# Fitting an antibody to a Paracoccaceae helix-turn-helix protein

The antibody covers a largely helical surface on its target, an HTH cro/C1-type domain-containing protein from Paracoccaceae. One helix offers a nonpolar strip, with a glutamate at one end and an asparagine just past the other, while a neighboring loop exposes backbone for hydrogen bonding.

Target sequence: MAKLNKYLEAAKLGQAVFSESIGVTQATVSRLARGKMVPSLELALAIEVVTNGAVPVSSWVTPQPANPSSDIIQEAS

Starting antibody Fv: VH: QVQLQQPGSELVRPGASVKLSCKASGYNLTDYLIHWVKQRPGQGLEWIGNIMSDSGSTNYNEKFKRKATLTVDTSSNTAYMELSSLTSEDSAVYFCTVLSKIYWGQGTSVTVSS VL: DVVMTQTPLSLPVSLGDQASISCRSSQSLVDSNGFTELHWYLQKPGQSPKLLIYKASNLFSGVPDRFSGSGSGTDFTLKISRVEAEDLGVYFCSQRLQTPPTFGGGTKLEIK

This is the structural model for those sequences.
């Protein structure tokens, strides 16, 4: 869930610089980084392009309710 | 789905101005940075500038800063580019594009003719 | 401005041929993170450009694997291993490392 936030921290990128690279508002980047929204497919693809695959489209998939904890546990480390 | 709707063509006279529209559907334009690109026949693509829809903040290619004016009307979910003092050099197809230039409108063909 | 030079201007092929398109930039396109800001688009007649390859070598979603991109620095190549009818059109390379972002003049892939 926080793969974008981890990417931005590791790359030492401000949300304003990143928002310009994707072509969205800084408020949109903030919501994405905090897990407060799930991007549309088009936005998720743009993030994948801009991050060179470090934040792939698959990183936004919410696990199904039957088995959500296994994916979350691995991601949260 | 993200779609950017542009009128197909505009016929205008030299010396006049034209205001080209780019209407977003399937999303709220105020979240996006919108770019405009010019394509003349037999020539490459030229970046004109961009506008951040929420603030109205613009950046222009120096080549176009006295030719083009970018605006956004949030109430109609539409971005605009006004081209002034038209000459035959302005006859081209003009595209709007978003999301790191991945998603493009269909373009408006502007013909400047006496 | 960064000048993008494409060769050839026109590339006539038969279906099933390999195709190779060259793009050269007037300055290095490697950013401070080591990524190459060179992108390839296909524009079919009457259509807008469609992204094919981003950052020199990555296929965009839905692009067939017969397309590949290579190169670094200033010299770049797009290859099609086996041309199909849907591949015909004009190919553009583009950089967005420097403002203004700039495009090559295009290479028309057409049936001979």
């Amino acid at each position: 869930m926080a793969k974008l936030n981890k990417y931005l921290e590791a790359a030492k990128l401000g949300q304003a610089v990143f928002s310009e690279s994707i072509g969205v508002t800084q408020a949109t980047v903030s919501r994405l980084a905090r897990g407060k929204m799930v991007p549309s497919l088009e936005l998720a693809l743009a993030i994948e392009v801009v991050t060179n695959g470090a934040v792939p489209v698959s990183s936004w998939v919410t696990p199904q309710p039957a088995n959500p904890s296994s994916d979350i546990i691995q991601e949260a480390s | 789905q993200v779609q950017l709707q542009q009128p197909g063509s505009e016929l205008v006279r030299p010396g006049a101005s034209v205001k080209l529209s780019c209407k977003a559907s399937g999303y709220n334009l105020t979240d996006y940075l919108i770019h405009w690109v010019k394509q003349r026949p037999g020539q490459g693509l030229e970046w004109i500038g961009n506008i951040m829809s929420d603030s109205g903040s613009t950046n222009y290619n120096e080549k176009f800063k006295r030719k083009a004016t970018l605006t956004v009307d949030t109430s109609s979910n539409t971005a605009y580019m006004e081209l002034s003092s038209l000459t035959s050099e302005d006859s081209a197809v003009y595209f709007c594009t978003v999301l790191s230039k991945i998603y493009w409108g269909q373009g408006t063909s502007v013909t400047v003719s006496s | 401005d960064v000048v993008m030079t494409q060769t050839p201007l026109s590339l006539p092929v038969s279906l099933g041929d390999q195709a190779s398109i060259s793009c050269r930039s007037s300055q290095s396109l490697v950013d401070s993170n080591g990524f190459t800001e060179l992108h390839w688009y296909l524009q079919k007649p009457g259509q807008s450009p469609k992204l094919l390859i981003y950052k020199a070598s990555n296929l965009f979603s839905g692009v067939p694997d017969r397309f590949s991109g290579s190169g670094s620095g200033t010299d770049f190549t797009l290859k099609i291993s086996r041309v199909e009818a849907e591949d015909l059109g004009v190919y553009f390379c583009s950089q967005r490392l420097q403002t203004p972002p700039t495009f090559g003049g295009g290479t028309k892939l057409e049936i001979k």

Antibody residues are marked HC (heavy chain) or LC (light chain), and unmarked residues belong to the target. Numbering runs sequentially along each chain rather than following an antibody scheme. At the outset, the HC lies along S21 to T25 and reaches the helix from E42 to V49, while the LC covers L45, V49, V50 and N52.

All structures and changes in binding described here come from computation, not experiment. Each variant is built on and compared with the baseline, the best design so far.

## 1. LC N58H and S61L

What happens when two small polar residues in CDR-L2 become histidine and leucine?

Prediction: The variant ranks lower and is set aside. LC H58 hydrogen-bonds to N52 as the asparagine does, and LC L61 rests against L45 as the serine does. These unchanged contacts do not explain the decline.

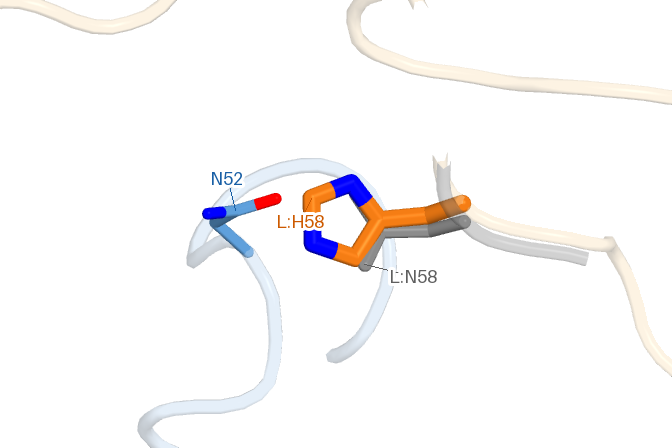
LC N58H beside target N52, with the old side chain in gray, the new one in orange and the target in blue. Here and below, any dashes link polar atoms that lie close in one sampled model; some don't hold up in repeat predictions, and the text doesn't count them.

## 2. LC F35D and E37D

How does CDR-L1 fare with two new aspartates?

Prediction: The pair is predicted to strengthen binding and joins the baseline. LC D35 keeps the phenylalanine's contact with N52 and adds a hydrogen bond, a reasonable match for an amide. LC position 37 has no lasting target contact before or after, and LC K55 stops leaning on V50. Neither mutation can be credited alone.

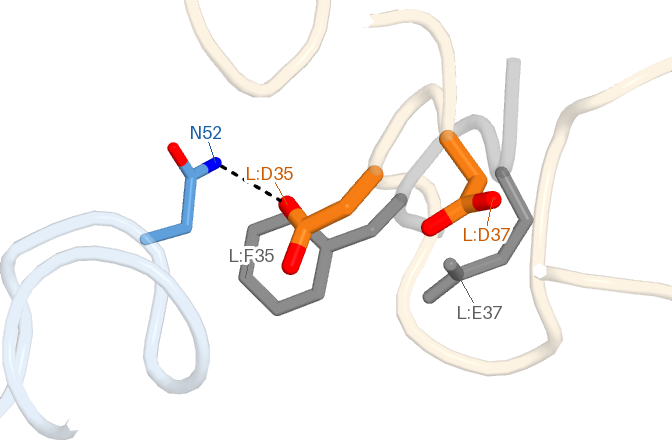
LC F35D and E37D, shown with target N52.

## 3. LC N33D

What if a nearby asparagine also becomes aspartate?

Prediction: This mutation is predicted to be harmful and is dropped. LC N33 only grazes Y7, and the aspartate finds no stable partner. So faint a contact explains little, though more negative charge in an already acidic loop may be unfavorable.

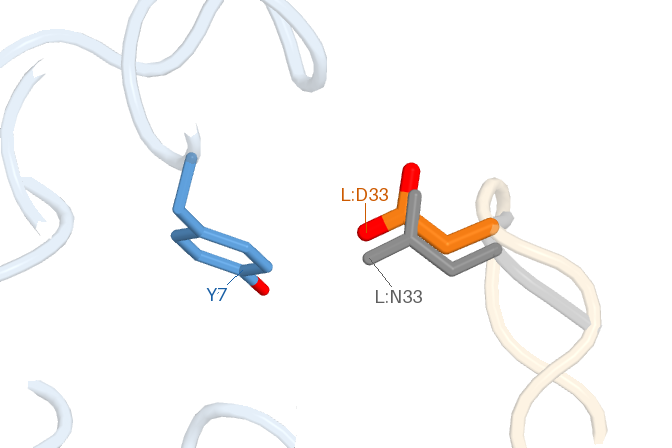
LC N33D, shown with target Y7.

## 4. HC L99G, I102E and Y103L

What follows when CDR-H3 takes on glycine, glutamate and leucine?

Prediction: The variant ranks far lower, leaving the baseline unchanged. In the baseline, HC L99 nestles against E42, L43 and A46, HC I102 covers A46 and V49, and HC Y103 meets E42. The variant cannot be placed reliably, so its contacts are unknown. Removing a nonpolar side chain and bringing charge to a nonpolar strip are plausible causes.

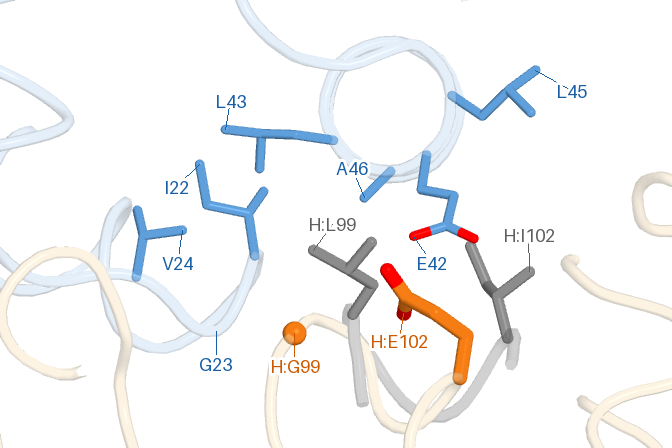
HC L99G and I102E, with target residues including E42, L43, L45 and A46.

## 5. HC D31W and I102W, LC Y54W

How does the interface respond to three tryptophans?

Prediction: Binding is predicted to weaken greatly, and none is kept. Beforehand, HC D31 pairs backbone to backbone with T25, HC I102 touches A46 and V49, and framework residue LC Y54 also meets V49. No trustworthy arrangement emerges afterward. The large rings may crowd the interface, but the blame cannot be divided.

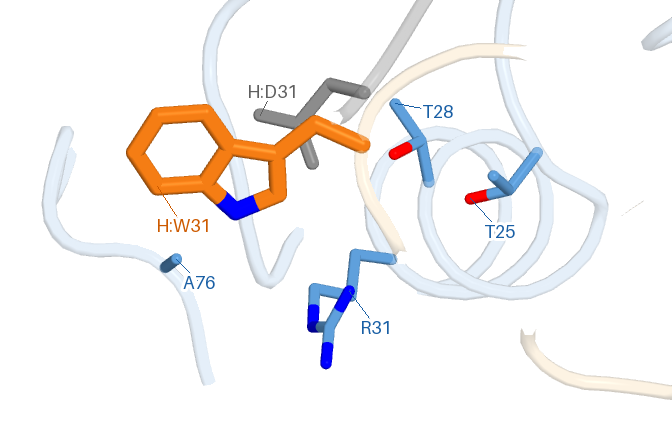
HC D31W, with target residues including T25, T28 and R31.

## 6. HC D54I and S100F

What is the effect of making these CDR-H2 and CDR-H3 positions nonpolar?

Prediction: The pair is predicted to be very harmful and is discarded. HC I54 only skims T25, where the aspartate sits closely, and HC M52 loses V24. HC F100 keeps the backbone bond to I22 and reaches V49 and V50, but gives up the serine's hydrogen bond to the S21 backbone. The added nonpolar contact apparently fails to repay these losses.

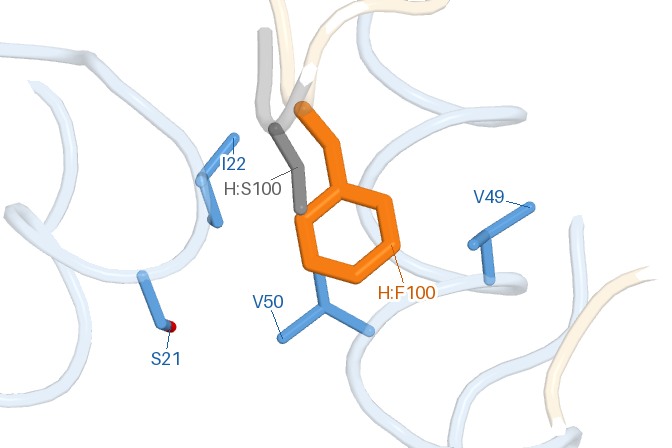
HC S100F among target S21, I22, V49 and V50.

## 7. HC S100R and Y103D, LC F60L

What comes of two new charges in CDR-H3 and a leucine in CDR-L2?

Prediction: This combination ranks far lower, so the baseline stands. The original residues span the site, with HC S100 at S21 and I22, HC Y103 at E42, and LC F60 over L45 and V49. The variant's placement is too uncertain to read. Arginine may fit poorly against the target backbone, and aspartate may repel E42.

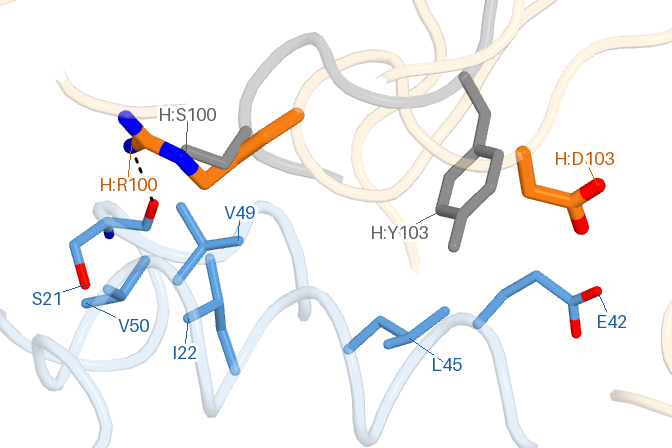
HC S100R and Y103D, with target residues including S21, I22 and E42.

## 8. HC K101F

Does exchanging this CDR-H3 lysine for phenylalanine matter?

Prediction: The variant is predicted to bind more tightly and becomes the baseline. Neither side chain holds a steady contact with the target, but HC S100 now presses against I22 and LC K55 returns to V50. The benefit is probably indirect, perhaps through the shape of CDR-H3.

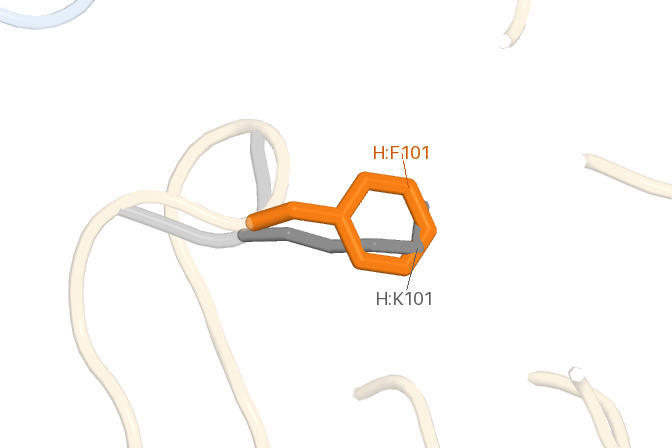
HC K101F, with no target residue near enough to draw.

## 9. HC L33R, LC N33L and N58K

How do arginine in CDR-H1, leucine in CDR-L1 and lysine in CDR-L2 fare together?

Prediction: The set is predicted to be helpful, and all three carry forward. HC R33 turns the leucine's simple contact with E20 into a salt bridge and keeps the backbone bond to G23. LC L33 settles onto nonpolar A11, which the asparagine only brushes. LC K58 retains a hydrogen bond to N52 and adds one to its backbone.

Elsewhere, HC Y103 gains a bond to the E42 backbone, while HC S100 loses its packing against I22. Each mutation makes chemical sense, but none is tested alone.

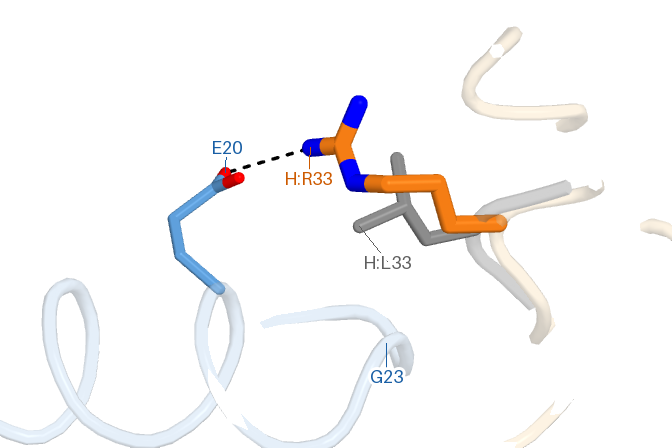
HC L33R beside target E20 and G23.

## 10. LC Y54V, K55R and F60I

What if two rings in and beside CDR-L2 become branched side chains, and lysine becomes arginine?

Prediction: Much weaker binding is predicted, and the baseline stays. LC V54 still meets V49, but LC I60 loses L45 and scarcely reaches V49. LC R55 remains against N52 and trades packing on V50 for a bond to its backbone.

HC D31 gains a salt bridge to R31, yet HC bonds to the I22 and E42 backbones disappear, as does the LC L33 contact with A11. Such scattered changes suggest that the whole antibody shifts.

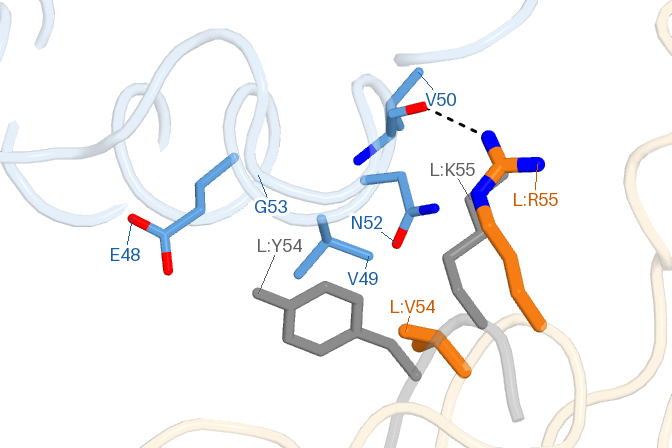
LC K55R and Y54V, with target residues including V49, V50 and N52.

## 11. LC Y54I, K55P and F60T

How do isoleucine, proline and threonine do at the same positions?

Prediction: They rank lower than the baseline and are not retained. LC I54 and LC P55 let go of V49, V50 and N52, while LC T60 merely grazes L45. LC K58 loses its hydrogen bonds to N52, and HC Y103 its bond to E42. LC L51 and LC L59 move onto V49, which may partly compensate.

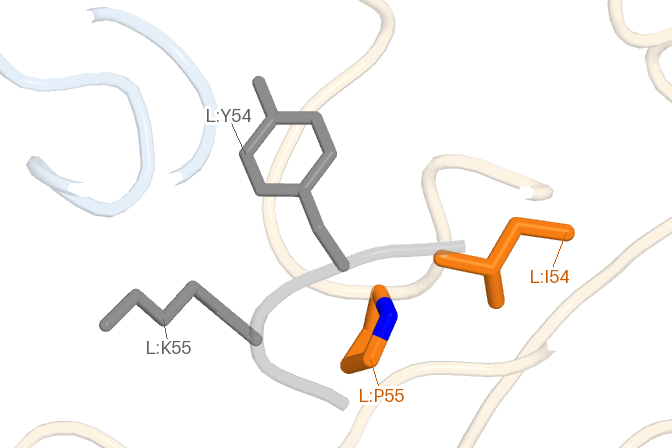
LC Y54I and K55P, with the old binder overlaid on the new pose and no target residue near enough to draw.

## 12. LC Y54Q

What does glutamine alone do in place of this framework tyrosine?

Prediction: It is predicted to weaken binding, so tyrosine stays. LC Q54 still touches V49, but LC S61 loses L45. The decline comes despite new bonds from HC D31 to R31 and from HC S100 to the I22 backbone. A flexible amide may cover valine less well than a ring does, though the contacts leave the cause open.

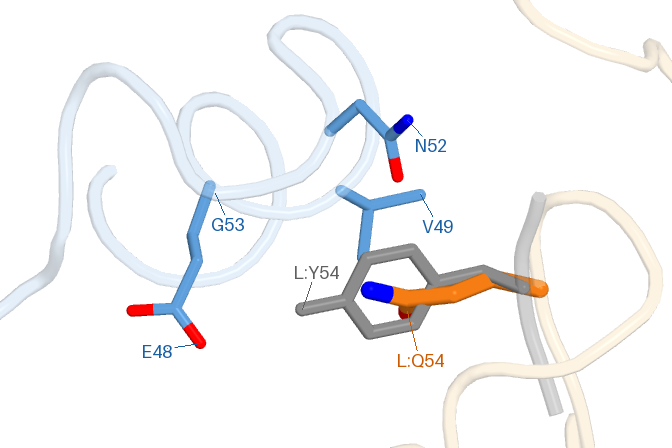
LC Y54Q near target E48, V49, N52 and G53.

## 13. HC S100K

How does lysine compare with serine at this CDR-H3 position?

Prediction: The lysine variant is predicted to bind more weakly and is left behind. It lies against S21 and I22 without the serine's hydrogen bonds to their backbone, and LC L33 slips off A11. Along with variants 6 and 7, this suggests that the spot suits a small hydrogen-bonding residue.

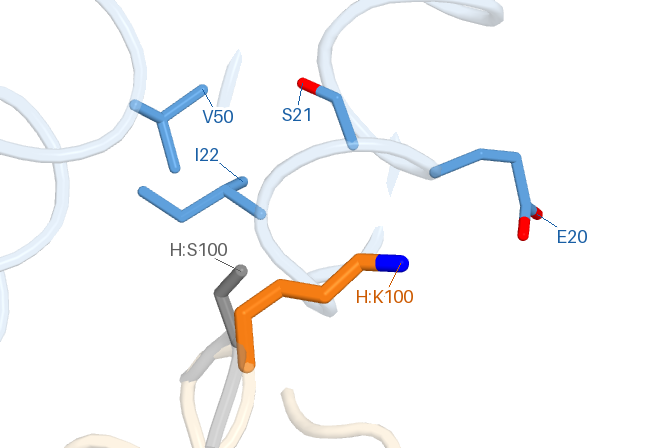
HC S100K near target E20, S21, I22 and V50.

## 14. HC L99F and I102V

What happens when one nonpolar CDR-H3 residue grows and another shrinks?

Prediction: The pair ranks far lower and is not adopted. HC F99 keeps the leucine's partners and adds V24. HC V102 holds A46 but loses V49, which LC L51 now touches. The bonds from HC S100 to I22 and HC Y103 to E42 vanish, suggesting that exact shape matters here as well as nonpolar character.

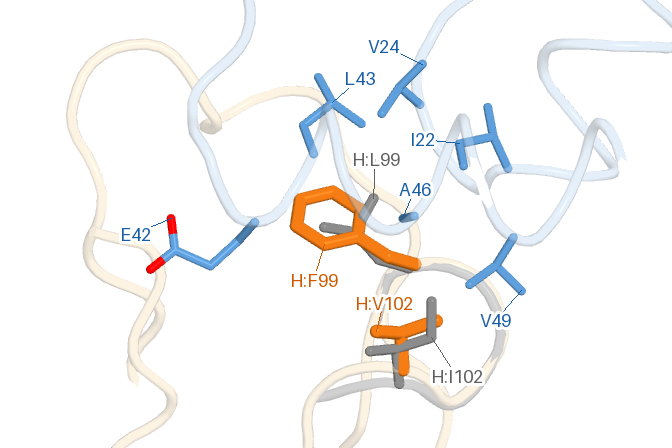
HC L99F and I102V, with target residues including V24, L43, A46 and V49.

## 15. LC D35A

What results from trimming this CDR-L1 aspartate to alanine?

Prediction: The mutation is predicted to be harmless but brings no gain, so aspartate remains. LC A35 still touches N52 without the hydrogen bond, which therefore seems dispensable. The gain in variant 2 may instead come from removing phenylalanine or from LC E37D.

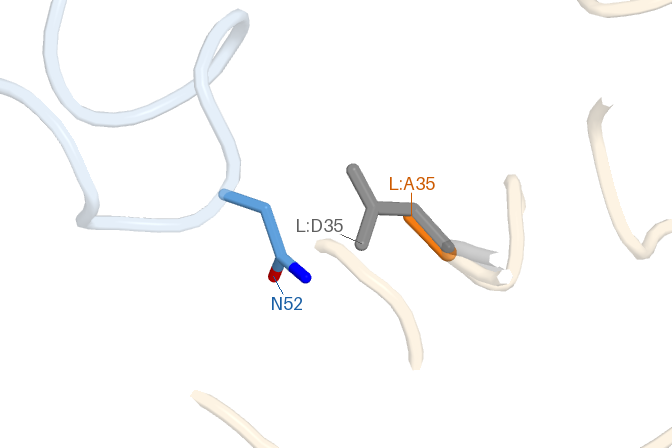
LC D35A beside target N52.

## 16. HC Y32I, LC Y54S and K58H

What if two tyrosines become isoleucine and serine while a lysine becomes histidine?

Prediction: The variant ranks about level, and the baseline is kept. HC I32 only brushes G23 and V24, whereas the tyrosine rests on V24. LC S54 still meets V49, and LC H58 switches its hydrogen bonding from N52 to E48.

New HC contacts with E42 and T25 may offset those lost by HC L99 at A46 and LC S61 at L45. In this combination, at least, LC position 54 can do without a ring.

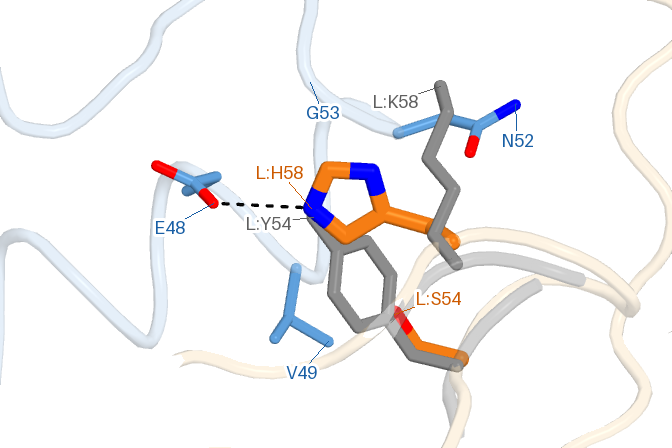
LC K58H and Y54S near target E48, V49, N52 and G53.

## The resulting design

Variant 9 is the best overall and ranks far higher than the start, with a confidently modelled interface. It carries HC L33R and K101F together with LC N33L, F35D, E37D and N58K.

Final sequence: VH: QVQLQQPGSELVRPGASVKLSCKASGYNLTDYRIHWVKQRPGQGLEWIGNIMSDSGSTNYNEKFKRKATLTVDTSSNTAYMELSSLTSEDSAVYFCTVLSFIYWGQGTSVTVSS VL: DVVMTQTPLSLPVSLGDQASISCRSSQSLVDSLGDTDLHWYLQKPGQSPKLLIYKASKLFSGVPDRFSGSGSGTDFTLKISRVEAEDLGVYFCSQRLQTPPTFGGGTKLEIK

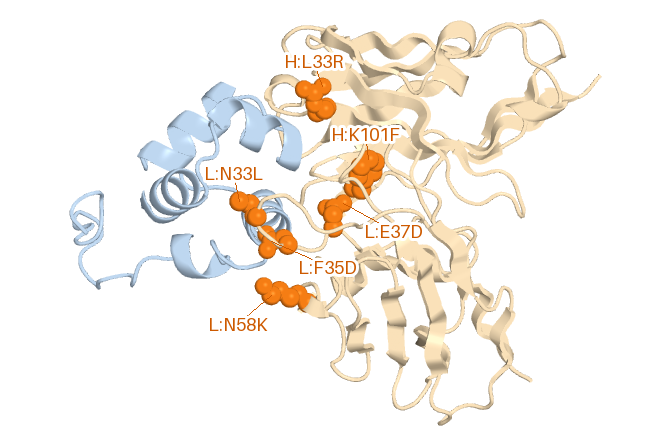
The whole final complex, with the target in pale blue, the binder in pale orange and side chains that differ from the start as orange spheres.

## What this target wants from a binder

The predictions favor closely fitted nonpolar cover for the helix from E42 to V49, supplied by HC L99, HC I102, HC Y103 and LC F60. Every variant altering these ranks lower, although each contains several mutations. Beside them, small, polar HC S100 bonds to the backbone of S21 and I22, while CDR-H1 pairs with the backbone of G23 and T25. Phenylalanine is favored over lysine at HC position 101, despite having no steady target contact.

Around the edge, the predictions favor as a group HC R33 opposite acidic E20, nonpolar LC L33 on A11, and LC K58 donating hydrogen bonds to N52. LC position 35 accepts aspartate or alanine. LC position 54 prefers tyrosine to glutamine, though serine is tolerated in one combination.

The predictions argue against long or bulky residues at HC position 100, aspartate at LC position 33, and combinations that resize or add charge to the residues covering the helix.